This site poses the problem of gripping a surface with little fixed shape of its own: its helices present flexible methionines, interspersed with glutamines and a few charges. A binder must cover the greasy parts without stranding polar groups. The target is the bacterial nucleoid-associated protein G3M56_009960, and the binder is an 83-residue helical miniprotein.

Target sequence: MNIAKMMKQAQQMQKQMGEMQEKLAAEQVEASVGGGKVTVTATGGGDVVAIKIDKSVVDPEDTEFLEDLILSGVQAAISKGRERAEGEMKKITGGMGLPGMGF

Starting binder: LYERFERVLERLADKDPELAREAEKTIRKLFRYIRIFERFFRRYRRFGHRDDDRHRRDGREFIRDLRRFISEFIDEIQDYINR

Computed backbone of the complex, before any changes:
Amino acid sequence: MNIAKMMKQAQQMQKQMGEMQEKLAAEQVEASVGGGKVTVTATGGGDVVAIKIDKSVVDPEDTEFLEDLILSGVQAAISKGRERAEGEMKKITGGMGLPGMGF
Amino acid sequence: LYERFERVLERLADKDPELAREAEKTIRKLFRYIRIFERFFRRYRRFGHRDDDRHRRDGREFIRDLRRFISEFIDEIQDYINR
């Protein structure tokens, strides 16, 4: 009878995936653009949690430049967070395999 | 796969209600994680390695392996019912 074994394996996978999701949500990455004048912090889960802007790039007569820097910083930070997420997912599939399938 | 799971679960509930409740809880949670990680892999392709299909393949293989596990789990439940 394999049902009890498969139930236990499924529950182990759920625990590992839940722990990965929590780890990705807690891990933070930073990206800086504009020579360090804009820094954006994101999580491995894809959430942007902080933006820091140097006053030297804040110009009321040129808001488009600041908007471009912020957009670029956000995109870079999210990309870094997602690269971290790929690494964590490979550890789940490569390090332990998925039980019950001969992974 | 989800449609097959629902049919098998309904029959299991007639034969072994306690096991059916546990199987339902467990397998629905796996489907939830599949949806969560499919969203990650879709968005990663958009922002990440556009010219490197190896990273995209690893994500697709992970989801495929989860679906295969669920399919085998349903097969074992169906064998139990058919006895």
């Amino acid at each position: 009878m394999n049902i009890a074994k498969m139930m236990k394996q499924a529950q182990q996978m759920q625990k590992q995936m839940g722990e990965m999701q929590e780890k990705l949500a807690a891990e933070q990455v930073e990206a800086s653009v504009g020579g360090g004048k804009v820094t954006v912090t994101a999580t491995g889960g894809g959430d942007v949690v902080a933006i820091k802007i140097d006053k030297s790039v804040v110009d009321p007569e040129d808001t488009e430049f600041l908007e471009d820097l912020i957009l670029s910083g956000v995109q870079a930070a999210i990309s870094k967070g997602r690269e971290r997420a790929e690494g964590e997912m490979k550890k789940i599939t490569g390090g332990m395999g998925l039980p019950g399938m001969g992974f | 796969l989800y449609e097959r799971f629902e049919r098998v679960l309904e029959r299991l509930a007639d034969k072994d209600p306690e096991l059916a409740r546990e199987a339902e809880k467990t397998i629905r949670k796996l489907f939830r994680y599949i949806r969560i990680f499919e969203r990650f892999f879709r968005r990663y392709r958009r922002f990440g390695h556009r010219d490197d299909d190896r990273h995209r393949r690893d994500g697709r293989e992970f989801i495929r392996d989860l679906r295969r596990f669920i399919s085998e789990f349903i097969d074992e439940i169906q064998d139990y019912i058919n006895r």

All structures and outcomes here are computed, and none is measured. Edits always refer to the binder, and the starting design is the first running best.

## Mutant 1

F41K and R43Y replace a phenylalanine resting on target Met89 and an arginine with no lasting contact. Predicted affinity is lower. The complex cannot be modelled reliably; putting a charge where a ring covered methionine is a plausible cause, though the edits are not separated.

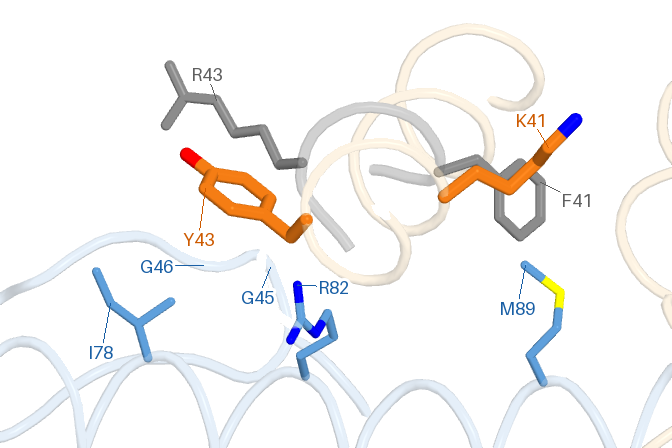
R43Y and F41K near target Gly46, Arg82 and Met89, with old side chains gray, new ones orange and target residues blue. Throughout, dashed lines are the polar contacts of just the one model drawn; a bond that most other predictions lack is treated as absent in the text.

## Mutant 2

R68G removes an arginine grazing target Met101 and Phe103, while E76Q alters a glutamate against target Met6. The pair is predicted to be harmless. Gly68 touches nothing and Gln76 keeps the contact, so neither original charge seems essential.

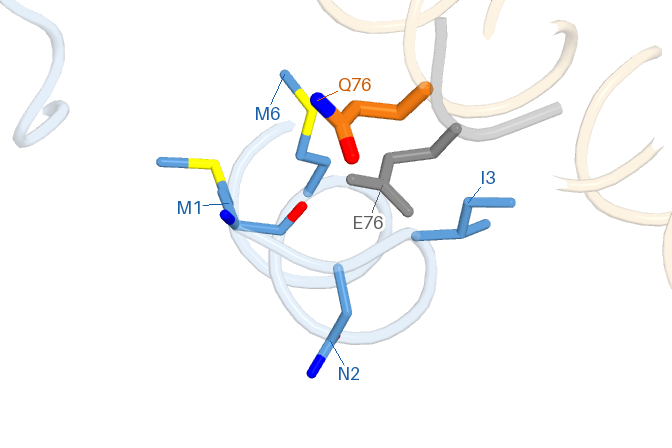
E76Q beside target Ile3 and Met6.

## Mutant 3

E22I, I36N, F47W and F69W change residues that meet, respectively, target Met7, Gln21 (faintly), Ile78 and a patch including Met6 and Met13. Predicted affinity is about the same. Asn36 hydrogen-bonds to target Gln21 and Trp47 adds target Val74, but Trp69 loses target Pro99 and Met101. Gains and losses may cancel.

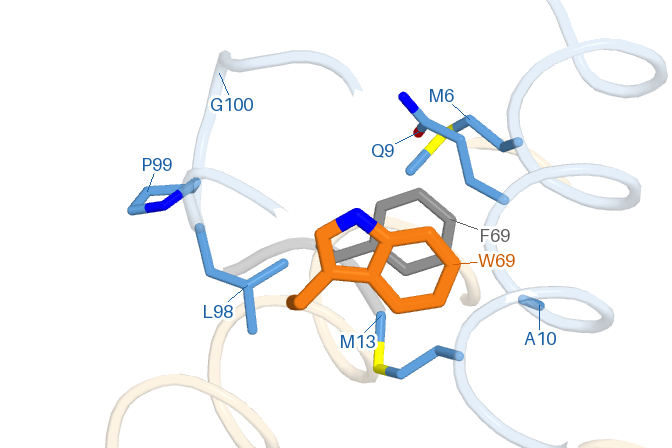
F69W among target Met6, Gln9, Ala10 and Met13.

## Mutant 4

G48F and H55S alter residues that only skim target Ser79 and Glu86. The result is computed to be neutral. Phe48 reaches target Gln75 and Ile78, and Ser55 hydrogen-bonds to target Arg82 and Glu86, perhaps offset by binder Thr26 losing its hydrogen bond to target Gln14.

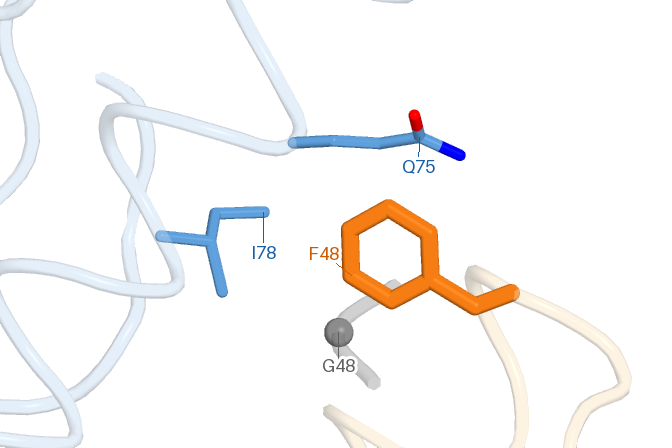
G48F near target Gln75 and Ile78, with the old binder superposed on the new pose.

## Mutant 5

F40M and F47L exchange two rings on helix 2, one against target Gly45 and Met89, the other against target Ile78. This is computed to be favorable and becomes the running best. Met40 lies on target Leu24 and Gly45, and Leu47 keeps target Ile78. Slimmer side chains may let the helix settle, since binder Arg43 and His49 gain hydrogen bonds to target Gly46 and Ser79.

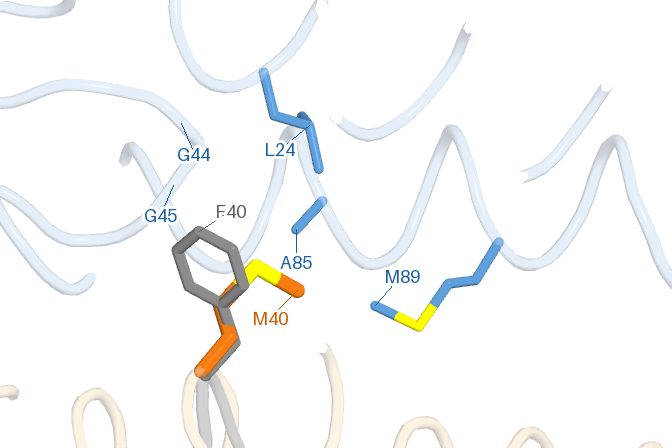
F40M near target Leu24, Gly45 and Met89, with the old binder overlaid on the new pose.

## Mutant 6

I34Y, R43G, H49T and F73I affect a glancing contact with target Met17, both of those new hydrogen bonds, and a ring on target Met6, Met7 and Ala10. Predicted affinity hardly moves. Both bonds disappear and Ile73 loses target Met7, which binder Ala23 picks up. The bonds therefore look dispensable, at least in this combination.

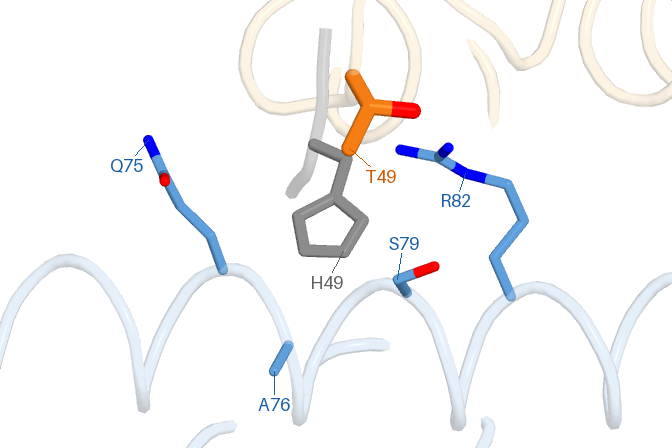
H49T beside target Gln75, Ser79 and Arg82.

## Mutant 7

Y44M replaces a tyrosine that hydrogen-bonds to the backbone of target Gly44 and lies along target Arg82. F69L shrinks the ring spanning target Met6 to Met13. Predicted affinity is higher, and both edits carry forward. Met44 fits among target Gly46, Ile78 and Arg82, while Leu69 retains only target Met13. A flexible chain may suit the hollow by the glycine loop, but neither edit can take sole credit.

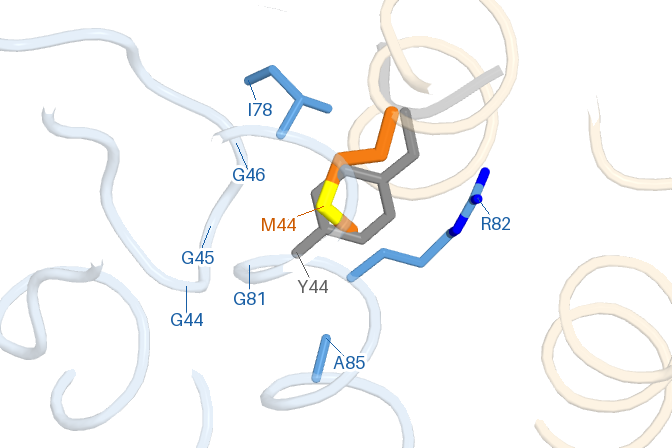
Y44M among target Gly44, Gly46, Ile78 and Arg82.

## Mutant 8

I36L and E76W change residues touching target Gln21 and target Met1 and Met6, respectively. Together they are predicted to be harmless. Leu36 preserves its contact and Trp76 adds target Met101. Covering that probably mobile tail may be worth little.

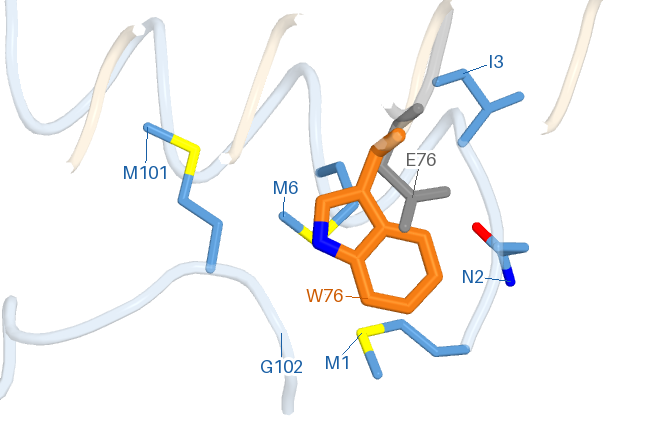
E76W near target Met1, Met6 and Met101.

## Mutant 9

L69E puts a charge where leucine meets target Met13, and E76S shortens the glutamate on target Met1 and Met6. There is no appreciable change in predicted affinity. Glu69 lies against target Met13 and Leu98, and Ser76 keeps target Met6. Position 69 may be open enough for a carboxylate to stay solvated.

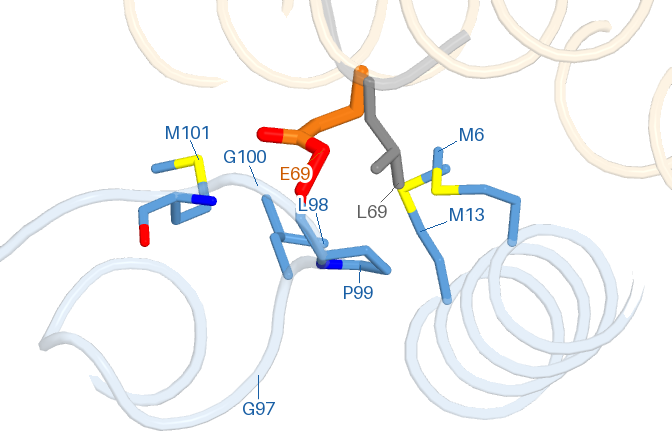
L69E beside target Met13 and Leu98.

## Mutant 10

L19M, E22L, A23E and L30F rework the stretch of helix 2 facing target Ile3, Met7, Gln11, Met13 and Gln14. The set is computed to be strongly unfavorable. No dependable binding mode emerges. A charge at 23, beside target Met7, or crowding at 30 could be responsible.

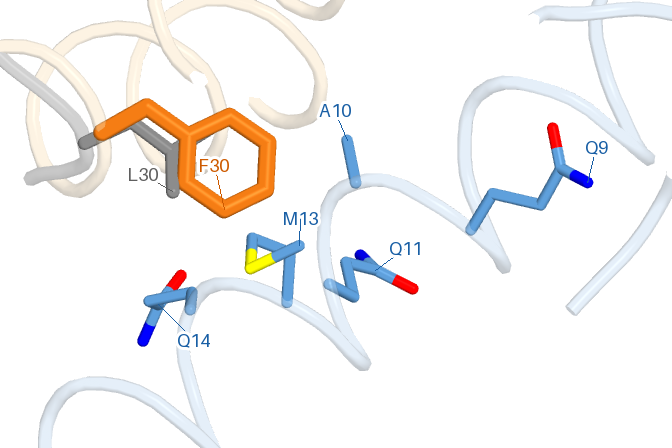
L30F near target Met13 and Gln14, with the mutant placed on the earlier design's pose.

## Mutant 11

G59N and D65F alter helix 3 residues that just brush target Met89 and Thr93. They are predicted to be helpful, giving a new running best. Asn59 remains marginal, but Phe65 contacts target Met13, Thr93 and Met101. Replacing a carboxylate with a ring in these greasy surroundings is the likelier explanation, although binder Arg54 also gains a salt bridge to target Glu86.

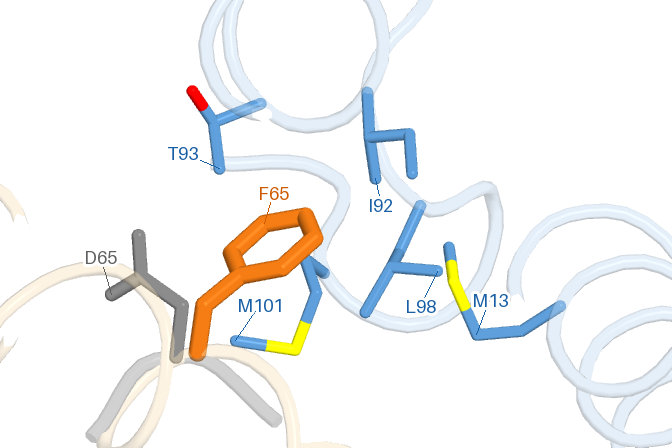
D65F among target Met13, Thr93 and Met101.

## Mutant 12

F41I and L47Y change the residues covering target Met89 and Ile78. Predicted affinity is much lower, and the binder cannot be placed with certainty. Position 47 has accepted phenylalanine and tryptophan, so bulk alone is a poor explanation. Suspicion falls on losing Phe41, as in mutant 1, though tyrosine's hydroxyl could contribute.

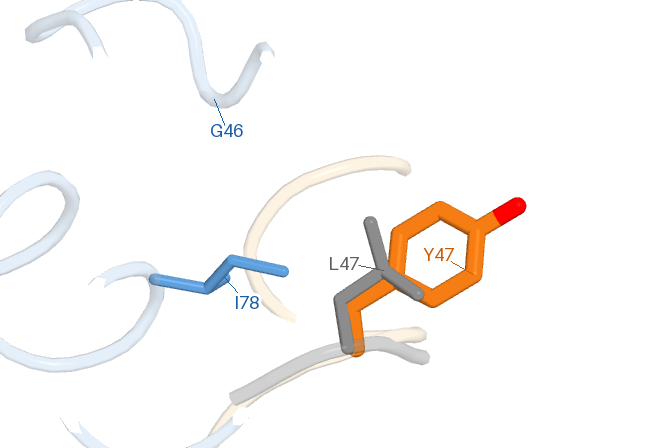
L47Y beside target Gly46 and Ile78.

## Mutant 13

A23K lengthens an alanine just reaching target Met7, and M44Q replaces the methionine between the target's glycine loop, Ile78 and Arg82. The pair is predicted to be very harmful. With no trustworthy complex to inspect, I can only infer that a charge at 23 or a buried amide at 44 is costly.

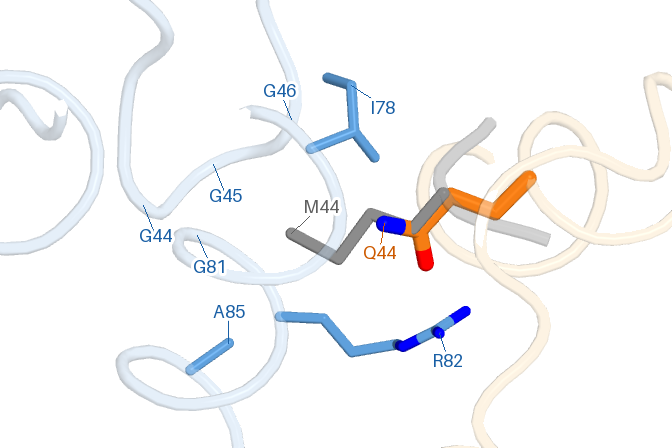
M44Q near target Gly45, Gly46, Ile78 and Arg82, with the mutant set on the earlier design's pose.

## Mutant 14

H49G removes a loop histidine that touches target Gln75 and hydrogen-bonds to target Ser79 and Arg82. F73L trims the ring on target Met6, Met7 and Ala10. This mutant is computed to be unfavorable. Gly49 keeps only a trace of contact, and Leu73 loses target Ala10. Threonine was tolerated at 49, so glycine may cost more by loosening the loop than by losing bonds.

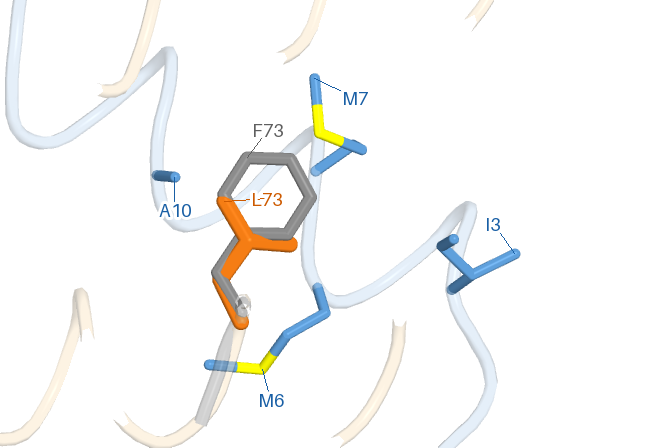
F73L against target Met6, Met7 and Ala10.

## Mutant 15

K29Q, at a lysine lying on target Gln14, accompanies F73L, again at the ring over target Met6, Met7 and Ala10. Predicted affinity is essentially unchanged. Gln29 keeps its partner and Leu73 holds both methionines. That points to H49G as the likely liability in mutant 14.

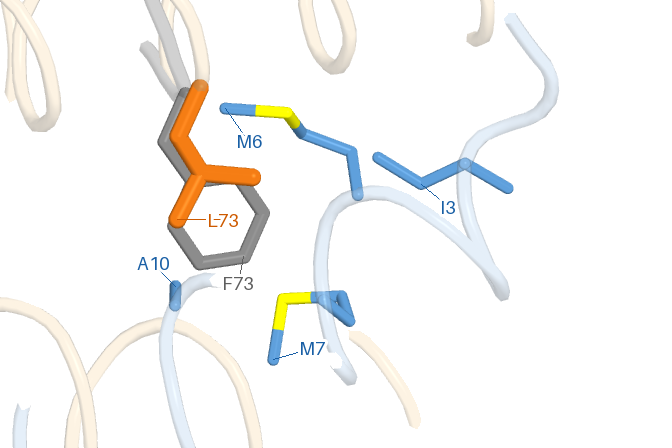
F73L facing target Ile3, Met6, Met7 and Ala10.

## Mutant 16

K29R and L30E alter residues on target Gln14, with Leu30 also touching target Met13. M44E changes the methionine by target Ile78 and Arg82, and F65W enlarges the ring by target Met13 and Thr93. Predicted affinity is far lower, and no credible arrangement is found. Carboxylates replacing the hydrophobic residues at 30 and 44 are my main suspects, since burying charge is expensive.

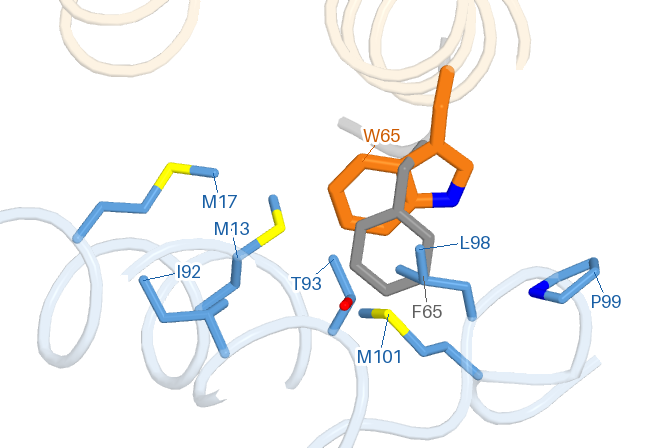
F65W among target Met13, Thr93 and Met101.

## Mutant 17

R45N and R50D remove arginines at the fringe of target Arg82. G48A fills out a glycine close to target Ser79, and L69F restores the ring where leucine touches target Met6, Met13 and Leu98. The combination is computed to be favorable and becomes the running best. Asn45 hydrogen-bonds to target Arg82, and Asp50 forms a salt bridge with it. Ala48 rests on target Ser79, while Phe69 adds target Gln9 and Ala10. Turning charge repulsion into attraction is an appealing explanation, though it is not isolated.

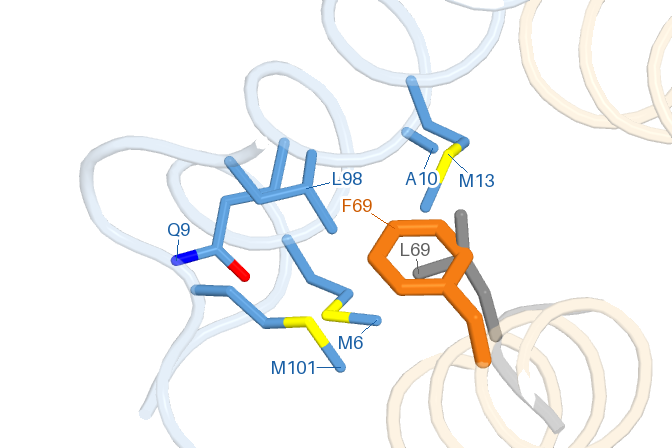
L69F among target Met6, Gln9, Ala10, Met13 and Leu98.

## Mutant 18

L66V shortens a leucine on target Met13 and Met17, alongside F73L at the ring on target Met6, Met7 and Ala10. These edits are predicted to be harmless. Each smaller side chain keeps its methionines, which may flex to take up the space.

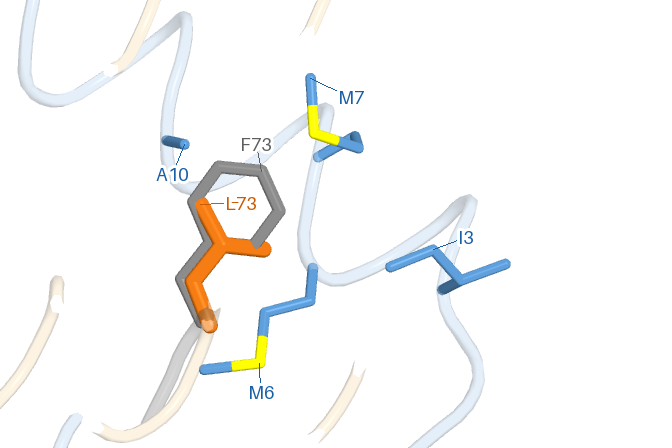
F73L next to target Met6, Met7 and Ala10.

## Mutant 19

K29L changes the lysine on target Gln14, and F62T removes a ring touching target Met20, Met89, Ile92 and Thr93. Predicted affinity stays about level. Leu29 keeps its contact, but Thr62 retains only target Met89. Binder Phe37 newly reaches that methionine, yet the contacts do not fully explain this tolerance.

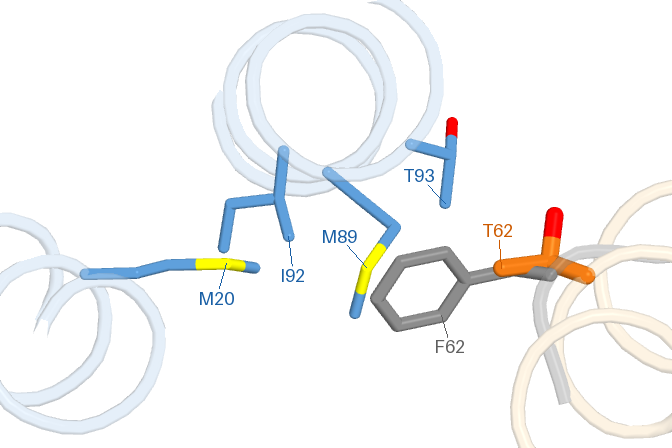
F62T near target Met20, Met89, Ile92 and Thr93.

## What the target wants

The overall best is mutant 17, with a confidently modelled interface and much higher predicted affinity than the start. It carries F40M, Y44M, R45N, F47L, G48A, R50D, G59N and D65F, with position 69 back to phenylalanine.

Final binder: LYERFERVLERLADKDPELAREAEKTIRKLFRYIRIFERMFRRMNRLAHDDDDRHRRDNREFIRFLRRFISEFIDEIQDYINR

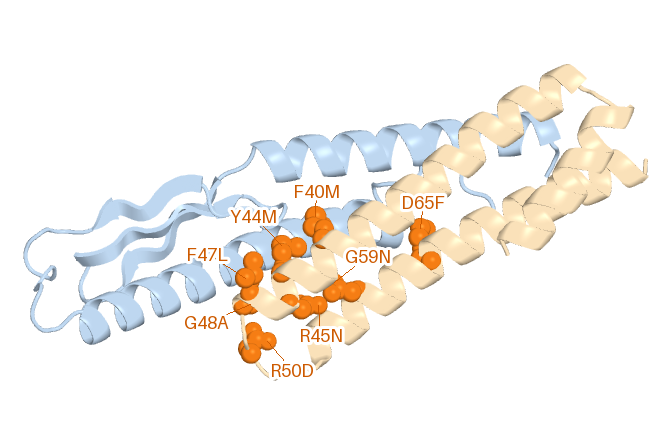
The final complex, with the target pale blue, the binder pale orange and side chains that differ from the start as orange spheres.

The predictions favor a long hydrophobic face. On helix 2, that means Leu30, Tyr33 and Phe37 along target Met13 to Gln21, Phe41 on target Met89, and flexible nonpolar chains at 40, 44 and 47 around target Leu24, the glycine loop and Ile78. On helix 3, they favor a ring at 65 and hydrophobic residues at 66 and 73 against the target's early methionines. Near target Arg82, they prefer an amide at 45 and an acid at 50 to arginines. Positions 29, 36, 62, 69 and 76 appear more forgiving.

The predictions argue against replacing Phe41, placing charge at 23 or 30, putting glutamine or glutamate at 44, or using glycine at 49. Each warning comes from combined edits, so each remains an inference.